Mutational analysis of an antibody Fv designed against a bacterial anti-sigma factor antagonist

The target, a bacterial anti-sigma factor antagonist, had the sequence: MMFSKTVEGDAIRIEISGQLDSMTAPELRPSFEALLQENPKRIVLDLSGLRLIDSSGVGAIVSLFKQVRAAGGAFEVVGVQGQPRSIFQVLRLDRVFNIA

The starting Fv had the sequences: VH: DVQLQESGPSLVKPSQTLSLTCSVTGDSVTSDYWSWIRKFPGNRLEYMGYVSKSGSTYYNPSLKSRISITRDTSKNQYYLDLNSVTTEDTATYYCANFDLDYWGQGTLVTVSA VL: DIVLTQSPATLSVTPGNSVSLSCRASQSVLISLHWYQQKSHESPRLLIKYASERESGIPSRFRGRGRGTRFRLSINSVETEDFGMYFCQQAFTRNFTFGGGTKLEIK

A model of the two together, with the target as the first chain:
């Protein structure tokens, strides 16, 4: 699992690739907490490199989404495909994250 | 279209290392995740592991101390090494992509004295 | 590991009749369950992905359904080319696992 953060204009772009599951989701928590303390106005979560996600990974993303929105920020998910796309569709998260 | 072909010895002696090559055509070995799967006598399939786009690996825990998956980007190939084989490692070995929708033809490897 | 149990182990059928194959998972895999056919001396062929999506080129007589822990593959009006082994596979976790297979044979 790889994580990167880039500031792009008024947005913060977060890239996650590889696998996001019970073994790797805990590795994201410090980075997500630091991100939330910045009170970001717009997050673009790029999942184009994500090959697998489980309930732990979904929980991590949903938690981030809720906290960004509660602080008044915008949050979108782009590039999701394969197994993660099927998981998001079954859980009806595709409309929540504005997935095209 | 992606095509995969396994190559290597068909007979390996116990305690030796089983080494196989997968040649990839129609795609770059760095453009996807690439898998090894084996089928035992009696039709049991076992996922062995993969090499990722970045070159990192995942191995089935049942094989972790014995398995290595590597690649050579200049030859557009990836490899399986399985150490310390026994007769229980006799199987047909397949290479495949990560989504398991493209498979090689398979190669039977017999482990026998 | 997520254990996939396929039943029956062997299914004898006269061509033209319809069959249903079962796959049960030891824990939920949501819809991350795929079906493969393997004929003698051939590689596995992906039939159905994500429980119900037919792969390109797969005849419409093959239908998948299910969610969670219980999945079925139906073959309407079995044809002679359909005999062989059928495997389910979960892709919910990175440690992919396969069912033990169902052999479809001529009655």
């Amino acid at each position: 699992m790889m994580f990167s953060k880039t500031v792009e204009g008024d947005a913060i772009r977060i890239e996650i690739s590889g696998q996001l599951d019970s073994m790797t989701a805990p590795e994201l928590r410090p980075s997500f907490e630091a991100l939330l303390q910045e009170n970001p106005k717009r997050i673009v979560l790029d999942l184009s490199g994500l090959r697998l996600i489980d309930s732990s990974g979904v929980g991590a993303i949903v938690s981030l989404f809720k906290q960004v929105r509660a602080a008044g920020g915008a949050f979108e998910v782009v590039g999701v495909q394969g197994q993660p796309r099927s998981i998001f569709q079954v859980l009806r998260l595709d409309r929540v994250f504005n997935i095209a | 279209d992606v095509q995969l072909q396994e190559s290597g010895p068909s007979l390996v002696k116990p305690s030796q290392t089983l080494s196989l090559t997968c040649s990839v055509t129609g795609d770059s070995v760095t453009s996807d995740y690439w898998s090894w799967i084996r089928k035992f006598p009696g039709n049991r399939l076992e996922y062995m592991g993969y090499v990722s786009k970045s070159g990192s690996t995942y191995y089935n825990p049942s094989l972790k101390s014995r398995i290595s998956i590597t690649r050579d980007t200049s030859k557009n190939q990836y490899y399986l090494d399985l150490n310390s084989v026994t007769t229980e490692d006799t199987a047909t070995y397949y290479c495949a992509n990560f989504d398991l929708d493209y498979w090689g033809q398979g190669t039977l490897v017999t482990v026998s004295a | 590991d997520i254990v996939l149990t396929q039943s029956p182990a062997t299914l004898s059928v006269t061509p033209g009749n319809s069959v249903s194959l079962s796959c049960r998972a030891s824990q939920s895999v949501l819809i991350s369950l795929h079906w493969y056919q393997q004929k003698s001396h051939e590689s596995p062929r992906l039939l159905i992905k994500y429980a119900s999506e037919r792969e390109s080129g797969i005849p419409s007589r093959f239908r998948g359904r299910g969610r969670g822990t219980r999945f079925r593959l139906s073959i309407n009006s079995v044809e002679t080319e359909d005999f062989g082994m059928y495997f389910c596979q979960q892709a919910f976790t990175r440690n992919f696992t396969f069912g033990g297979g169902t052999k479809l044979e001529i009655k």

Residues were numbered sequentially along each chain; those labelled VH or VL belong to the antibody, and unlabelled ones to the target. The site comprised strand residues Gln19 and Asp21, the loop from Arg51 to Asp54, and Gly82 with the helix that follows it. Initially, VH gathered mainly around Arg51, while VL lay along the helix and reached Leu52, Asp54 and Asp21. Each effect came from comparing modelled complexes, so structures and outcomes alike were computed, not measured. Every variant was built on, and compared with, the best design so far.

1. VL p.Phe92Leu, in CDR-L3, was predicted to stabilize the complex. The phenylalanine had packed against Asp54 and Ile87 and made a backbone hydrogen bond to Gln83; leucine kept only the Asp54 contact. Elsewhere, VL Ser32 gained a hydrogen bond to Gln83, and VL Arg94 lost its salt bridge to Asp21. The smaller side chain may have let the loops settle differently around Gln83. The mutation was carried forward.

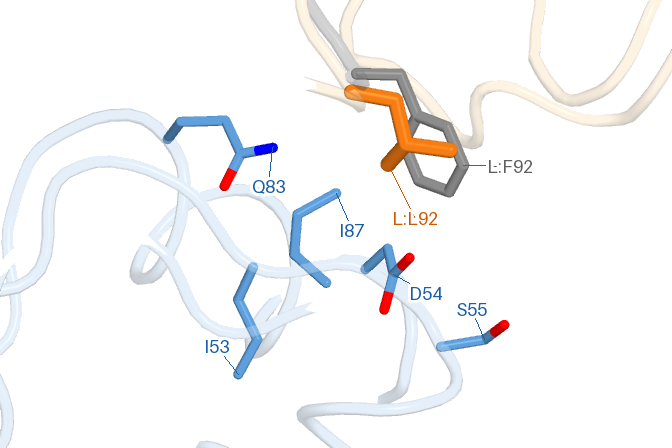
VL p.Phe92Leu near Asp54, Gln83 and Ile87, with the old side chain in gray, the new in orange and target residues in blue. These views use one predicted model apiece and draw its polar contacts as dashes; the discussion ignores those that don't recur across predictions.

2. For VL p.Ser32Ala/p.Thr93Pro, predicted binding was much weaker, and no reliable pose emerged. Alanine removed the CDR-L1 hydroxyl available to Gln83, while proline constrained CDR-L3 at a position that had only grazed Leu52. Either could have been responsible, and neither was kept.

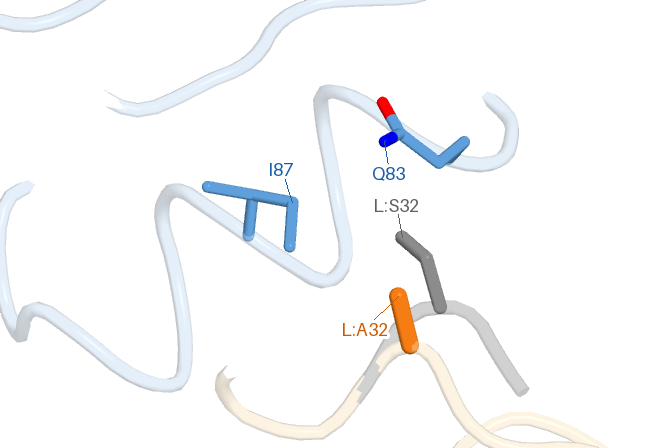
VL p.Ser32Ala with Gln83 and Ile87.

3. VL p.Ser32Arg was predicted to destabilize the complex severely. Serine had hydrogen-bonded to Gln83, whereas the variant could not be placed with confidence. Arginine can also donate hydrogen bonds, but was probably too long for a space suited to a small polar group.

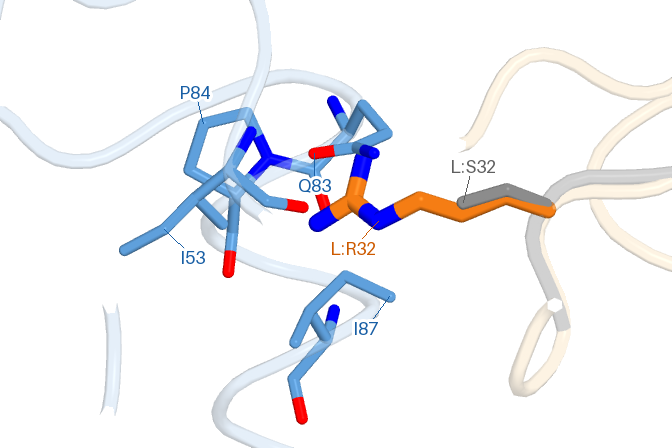
VL p.Ser32Arg, superimposed on the earlier pose, with Ile53, Gln83, Pro84 and Ile87.

4. The predicted effect of VH p.Phe98Met, in CDR-H3, was strongly negative. The ring had rested on Arg51 and Leu52, and without it the binding mode became uncertain. Methionine is hydrophobic too, which suggested that a flat, rigid face mattered here.

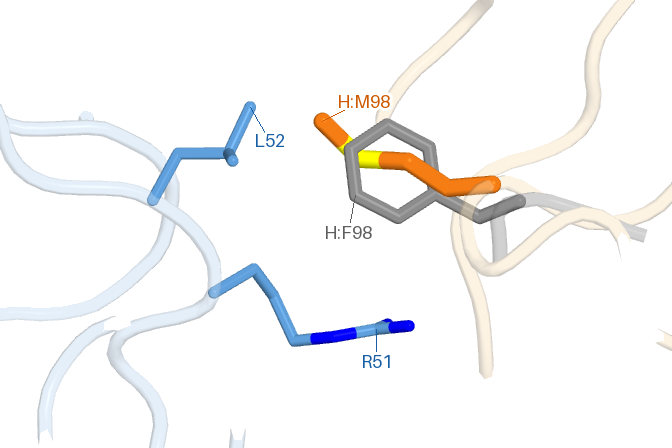
VH p.Phe98Met with Arg51 and Leu52.

5. With VL p.Ala91Ser, the Fv was predicted to bind far more weakly, and its position was unresolved. This CDR-L3 alanine had hydrogen-bonded to Gln83 through its backbone, which serine shares, so the contact did not explain the result. The added hydroxyl may have been poorly accommodated.

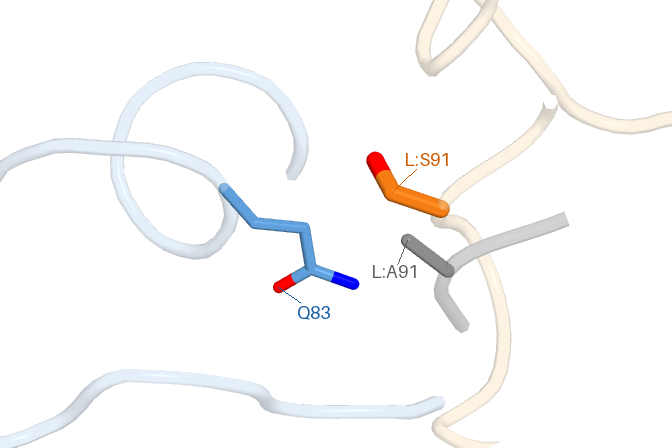
VL p.Ala91Ser with Gln83.

6. VL p.Leu30Ile, in CDR-L1, was expected to enhance affinity greatly. Both isomers packed against Ile87, but the variant added contacts between VL Ile31 and Ile87 and between VL Tyr50 and Gly82, the latter also seen in the starting design. Branching nearer the backbone may have seated the loop better on the helix. This became the best design so far.

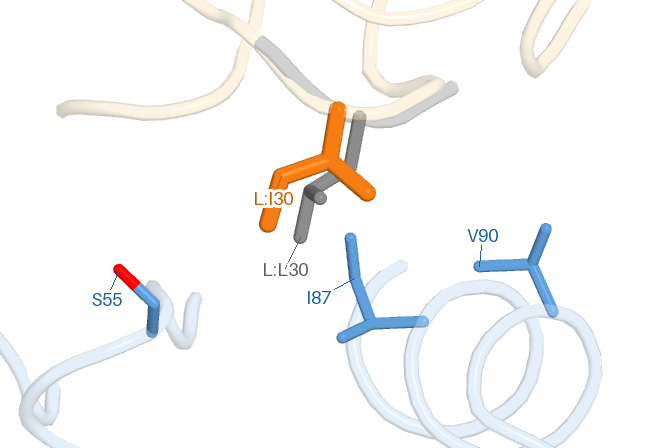
VL p.Leu30Ile with Ser55, Ile87 and Val90.

7. VH p.Phe98Lys/p.Asp99Arg was predicted to destabilize the complex greatly, leaving no credible pose. The pair removed the ring on Arg51 and Leu52 together with a salt bridge to Arg51. Two positive side chains beside that arginine were plausibly repulsive, although their contributions could not be separated.

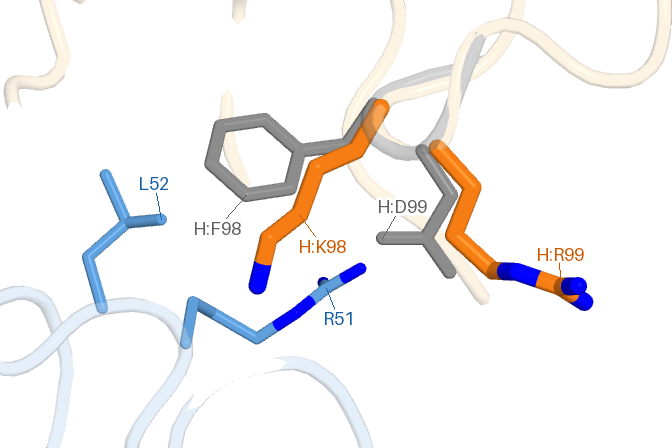
VH p.Phe98Lys/p.Asp99Arg, superimposed on the earlier pose, with Arg51 and Leu52.

8. VH p.Tyr33Phe, in CDR-H1, was expected to reduce affinity. The ring still packed against Arg51, although VL Ile31 lost contact with Ile87. The hydroxyl therefore seemed useful, but no contact of its own showed why, and tyrosine was retained.

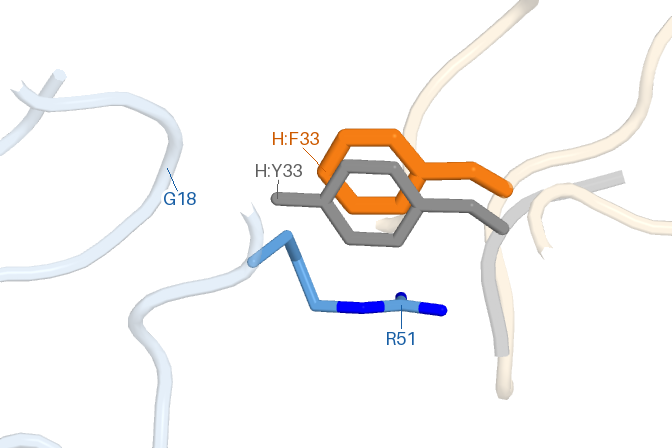
VH p.Tyr33Phe with Gly18 and Arg51.

9. Predicted binding was far weaker after VH p.Asp32Tyr. This CDR-H1 aspartate had formed a salt bridge with Arg51, and the variant had no dependable pose. A bulky neutral ring presumably could not replace the charge pairing.

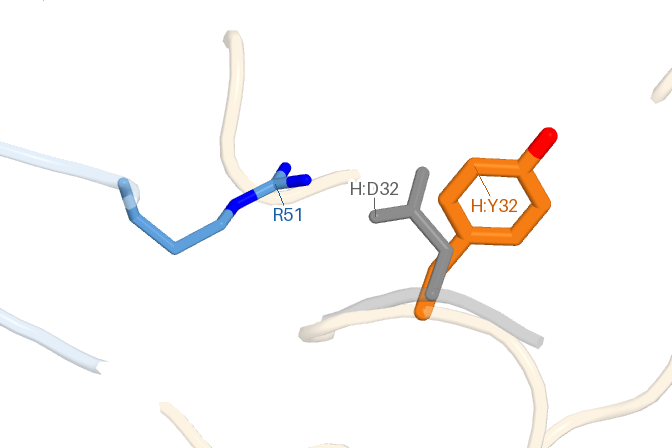
VH p.Asp32Tyr with Arg51.

10. For VL p.Ile31Val/p.Thr93Leu, the predicted effect was positive. In CDR-L1, valine kept the contacts with Ser86 and Val90 but gave up Ile87. In CDR-L3, leucine packed against Asp54, whereas threonine had merely brushed Leu52. The new packing may have outweighed the loss, but neither mutation was tested alone. Both were carried forward.

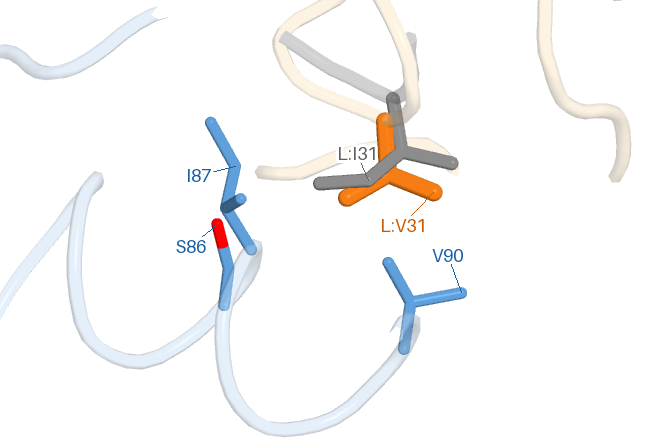
VL p.Ile31Val with Ser86, Ile87 and Val90.

11. VH p.Phe98Glu was expected to reduce affinity sharply, and gave no trustworthy pose. Although glutamate could in principle pair with Arg51, it offered little to replace the ring's packing on that residue and Leu52. Complementary charge appeared insufficient here.

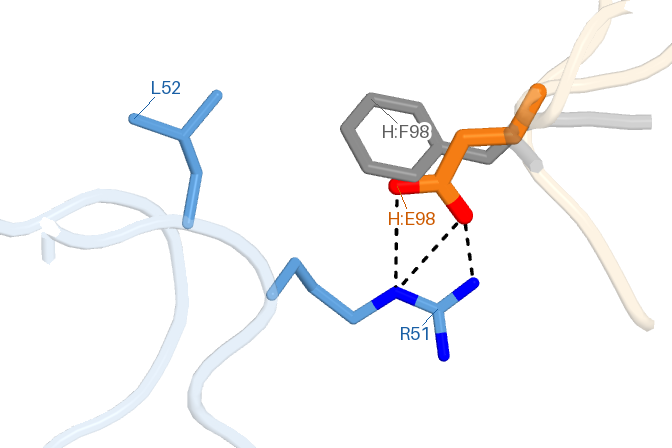
VH p.Phe98Glu with Arg51 and Leu52.

12. The VH p.Tyr33Thr variant was predicted to bind much more weakly. Tyrosine had lain against Arg51; with threonine, the complex was no longer well defined. Since phenylalanine had cost less, the ring seemed more important than simply having a hydroxyl.

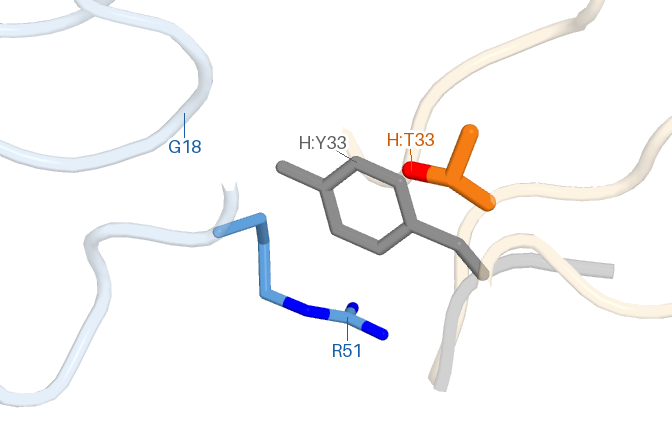
VH p.Tyr33Thr with Gly18 and Arg51.

13. VL p.Tyr50Gly, in CDR-L2, had a strongly negative predicted effect. Tyrosine had covered Gly82, Gln83 and Ser86 and hydrogen-bonded to the Gln83 backbone, whereas glycine made no consistent contact with the target. Losing both packing and a polar anchor at the start of the helix probably accounted for this.

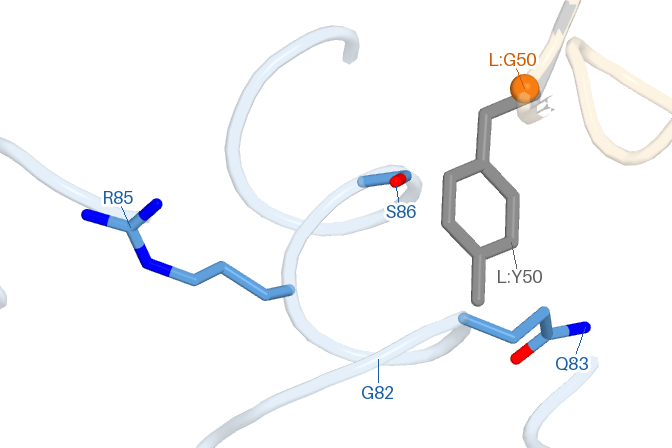
VL p.Tyr50Gly with Gly82, Gln83, Arg85 and Ser86.

14. With VH p.Phe98Ile, predicted binding was again much weaker and the pose uncertain. Isoleucine preserved hydrophobicity but not the planar surface presented to Arg51 and Leu52. Like methionine and glutamate, it pointed to a need for the aromatic ring.

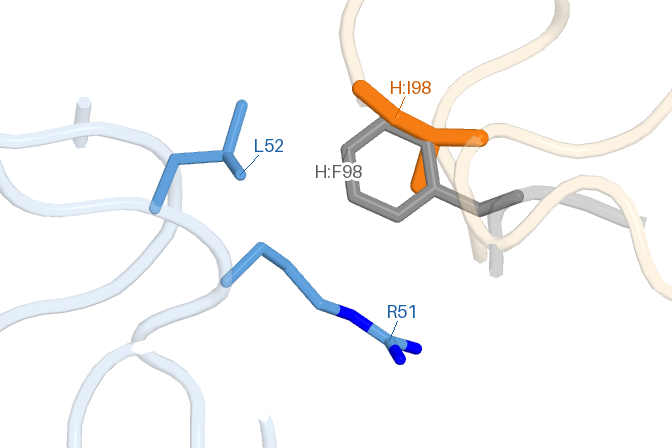
VH p.Phe98Ile with Arg51 and Leu52.

15. VL p.Arg94Tyr, in CDR-L3, was predicted to destabilize the complex substantially, and no convincing pose was found. The arginine had by then been packing against Gln19. That contact alone scarcely explained so large an effect, though a rigid ring may have fitted poorly where a flexible, charged chain had lain.

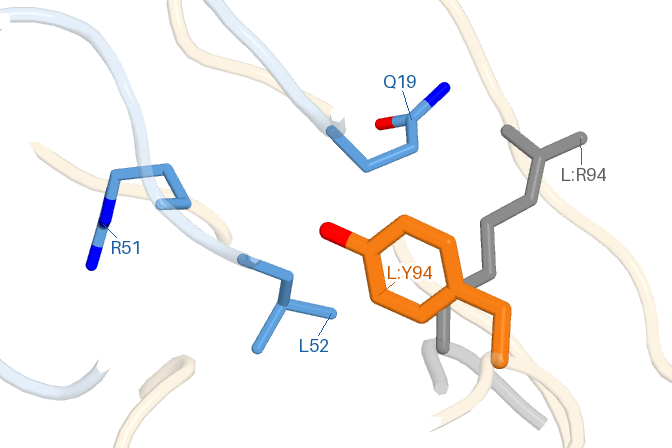
VL p.Arg94Tyr, superimposed on the earlier pose, with Gln19, Arg51 and Leu52.

16. VH p.Tyr50Thr/p.Phe98Ile was expected to reduce affinity greatly. The mutations removed a CDR-H2 tyrosine that had hydrogen-bonded to Gln19, as well as the ring on Arg51 and Leu52, and the pose was unreliable. Because VH p.Phe98Ile had been highly unfavorable alone, the role of VH Tyr50 remained open.

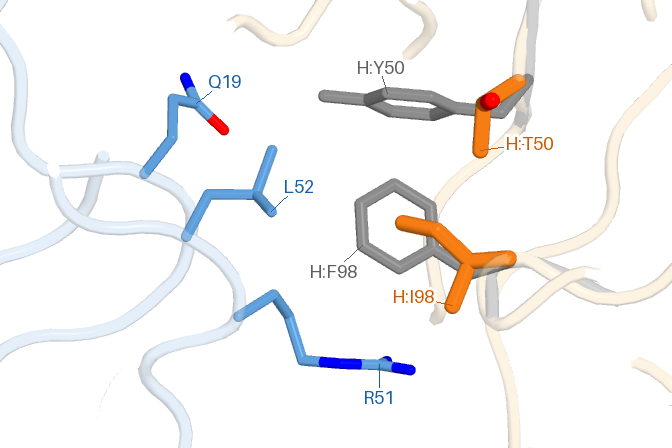
VH p.Tyr50Thr/p.Phe98Ile, superimposed on the earlier pose, with Gln19, Arg51 and Leu52.

17. VL p.Glu53Gln, in CDR-L2, left predicted binding essentially unchanged. Glutamate had formed a salt bridge with Arg85, while glutamine only skimmed Ser86. The bridge apparently contributed little, as is common for solvent-exposed ion pairs. The mutation was not adopted.

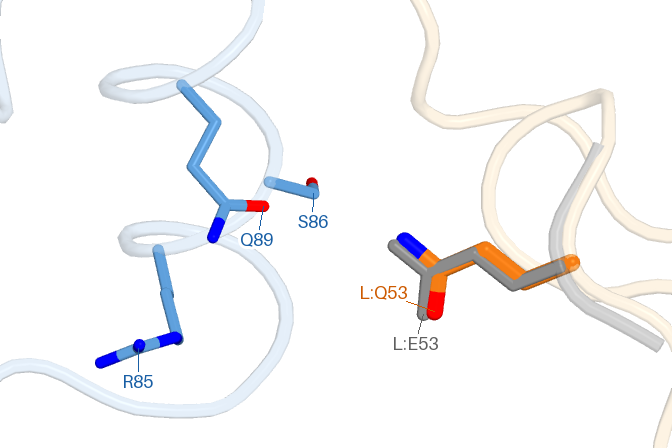
VL p.Glu53Gln with Arg85, Ser86 and Gln89.

The best design overall was variant 10, carrying VL p.Leu30Ile/p.Ile31Val/p.Phe92Leu/p.Thr93Leu with VH unchanged. It had a confidently modelled interface and was predicted to bind far more tightly than the starting Fv.

Its sequences were: VH: DVQLQESGPSLVKPSQTLSLTCSVTGDSVTSDYWSWIRKFPGNRLEYMGYVSKSGSTYYNPSLKSRISITRDTSKNQYYLDLNSVTTEDTATYYCANFDLDYWGQGTLVTVSA VL: DIVLTQSPATLSVTPGNSVSLSCRASQSVIVSLHWYQQKSHESPRLLIKYASERESGIPSRFRGRGRGTRFRLSINSVETEDFGMYFCQQALLRNFTFGGGTKLEIK

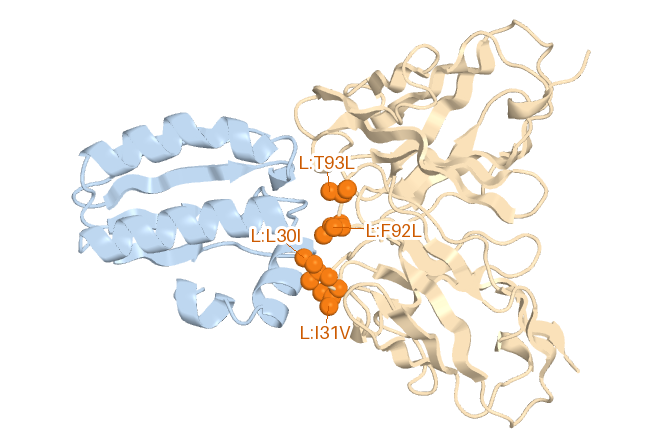
The final complex, with the target in pale blue, the Fv in pale orange and side chains that differ from the start as orange spheres.

Taken together, the predictions favored surrounding Arg51 with acids and aromatic rings: aspartates at VH 32 and 99 (the latter never varied alone), tyrosine at VH 33 and phenylalanine at VH 98, which also covered Leu52. Around Gln83, they favored tyrosine at VL 50, a small serine at VL 32 and alanine at VL 91. Aliphatic side chains suited the remaining helix face and Asp54, with isoleucine at VL 30 on Ile87, valine at VL 31 on Ser86 and Val90, and leucines at VL 92 and 93 on Asp54, although VL Val31 and VL Leu93 were supported only as a pair. Arginine was preferred to tyrosine at VL 94, beside Gln19, whereas the salt bridge to Arg85 appeared dispensable. The changes to avoid, on these predictions, were removing the rings on Arg51 or at the start of the helix, replacing the acids that paired with Arg51, and enlarging the small residues beside Gln83.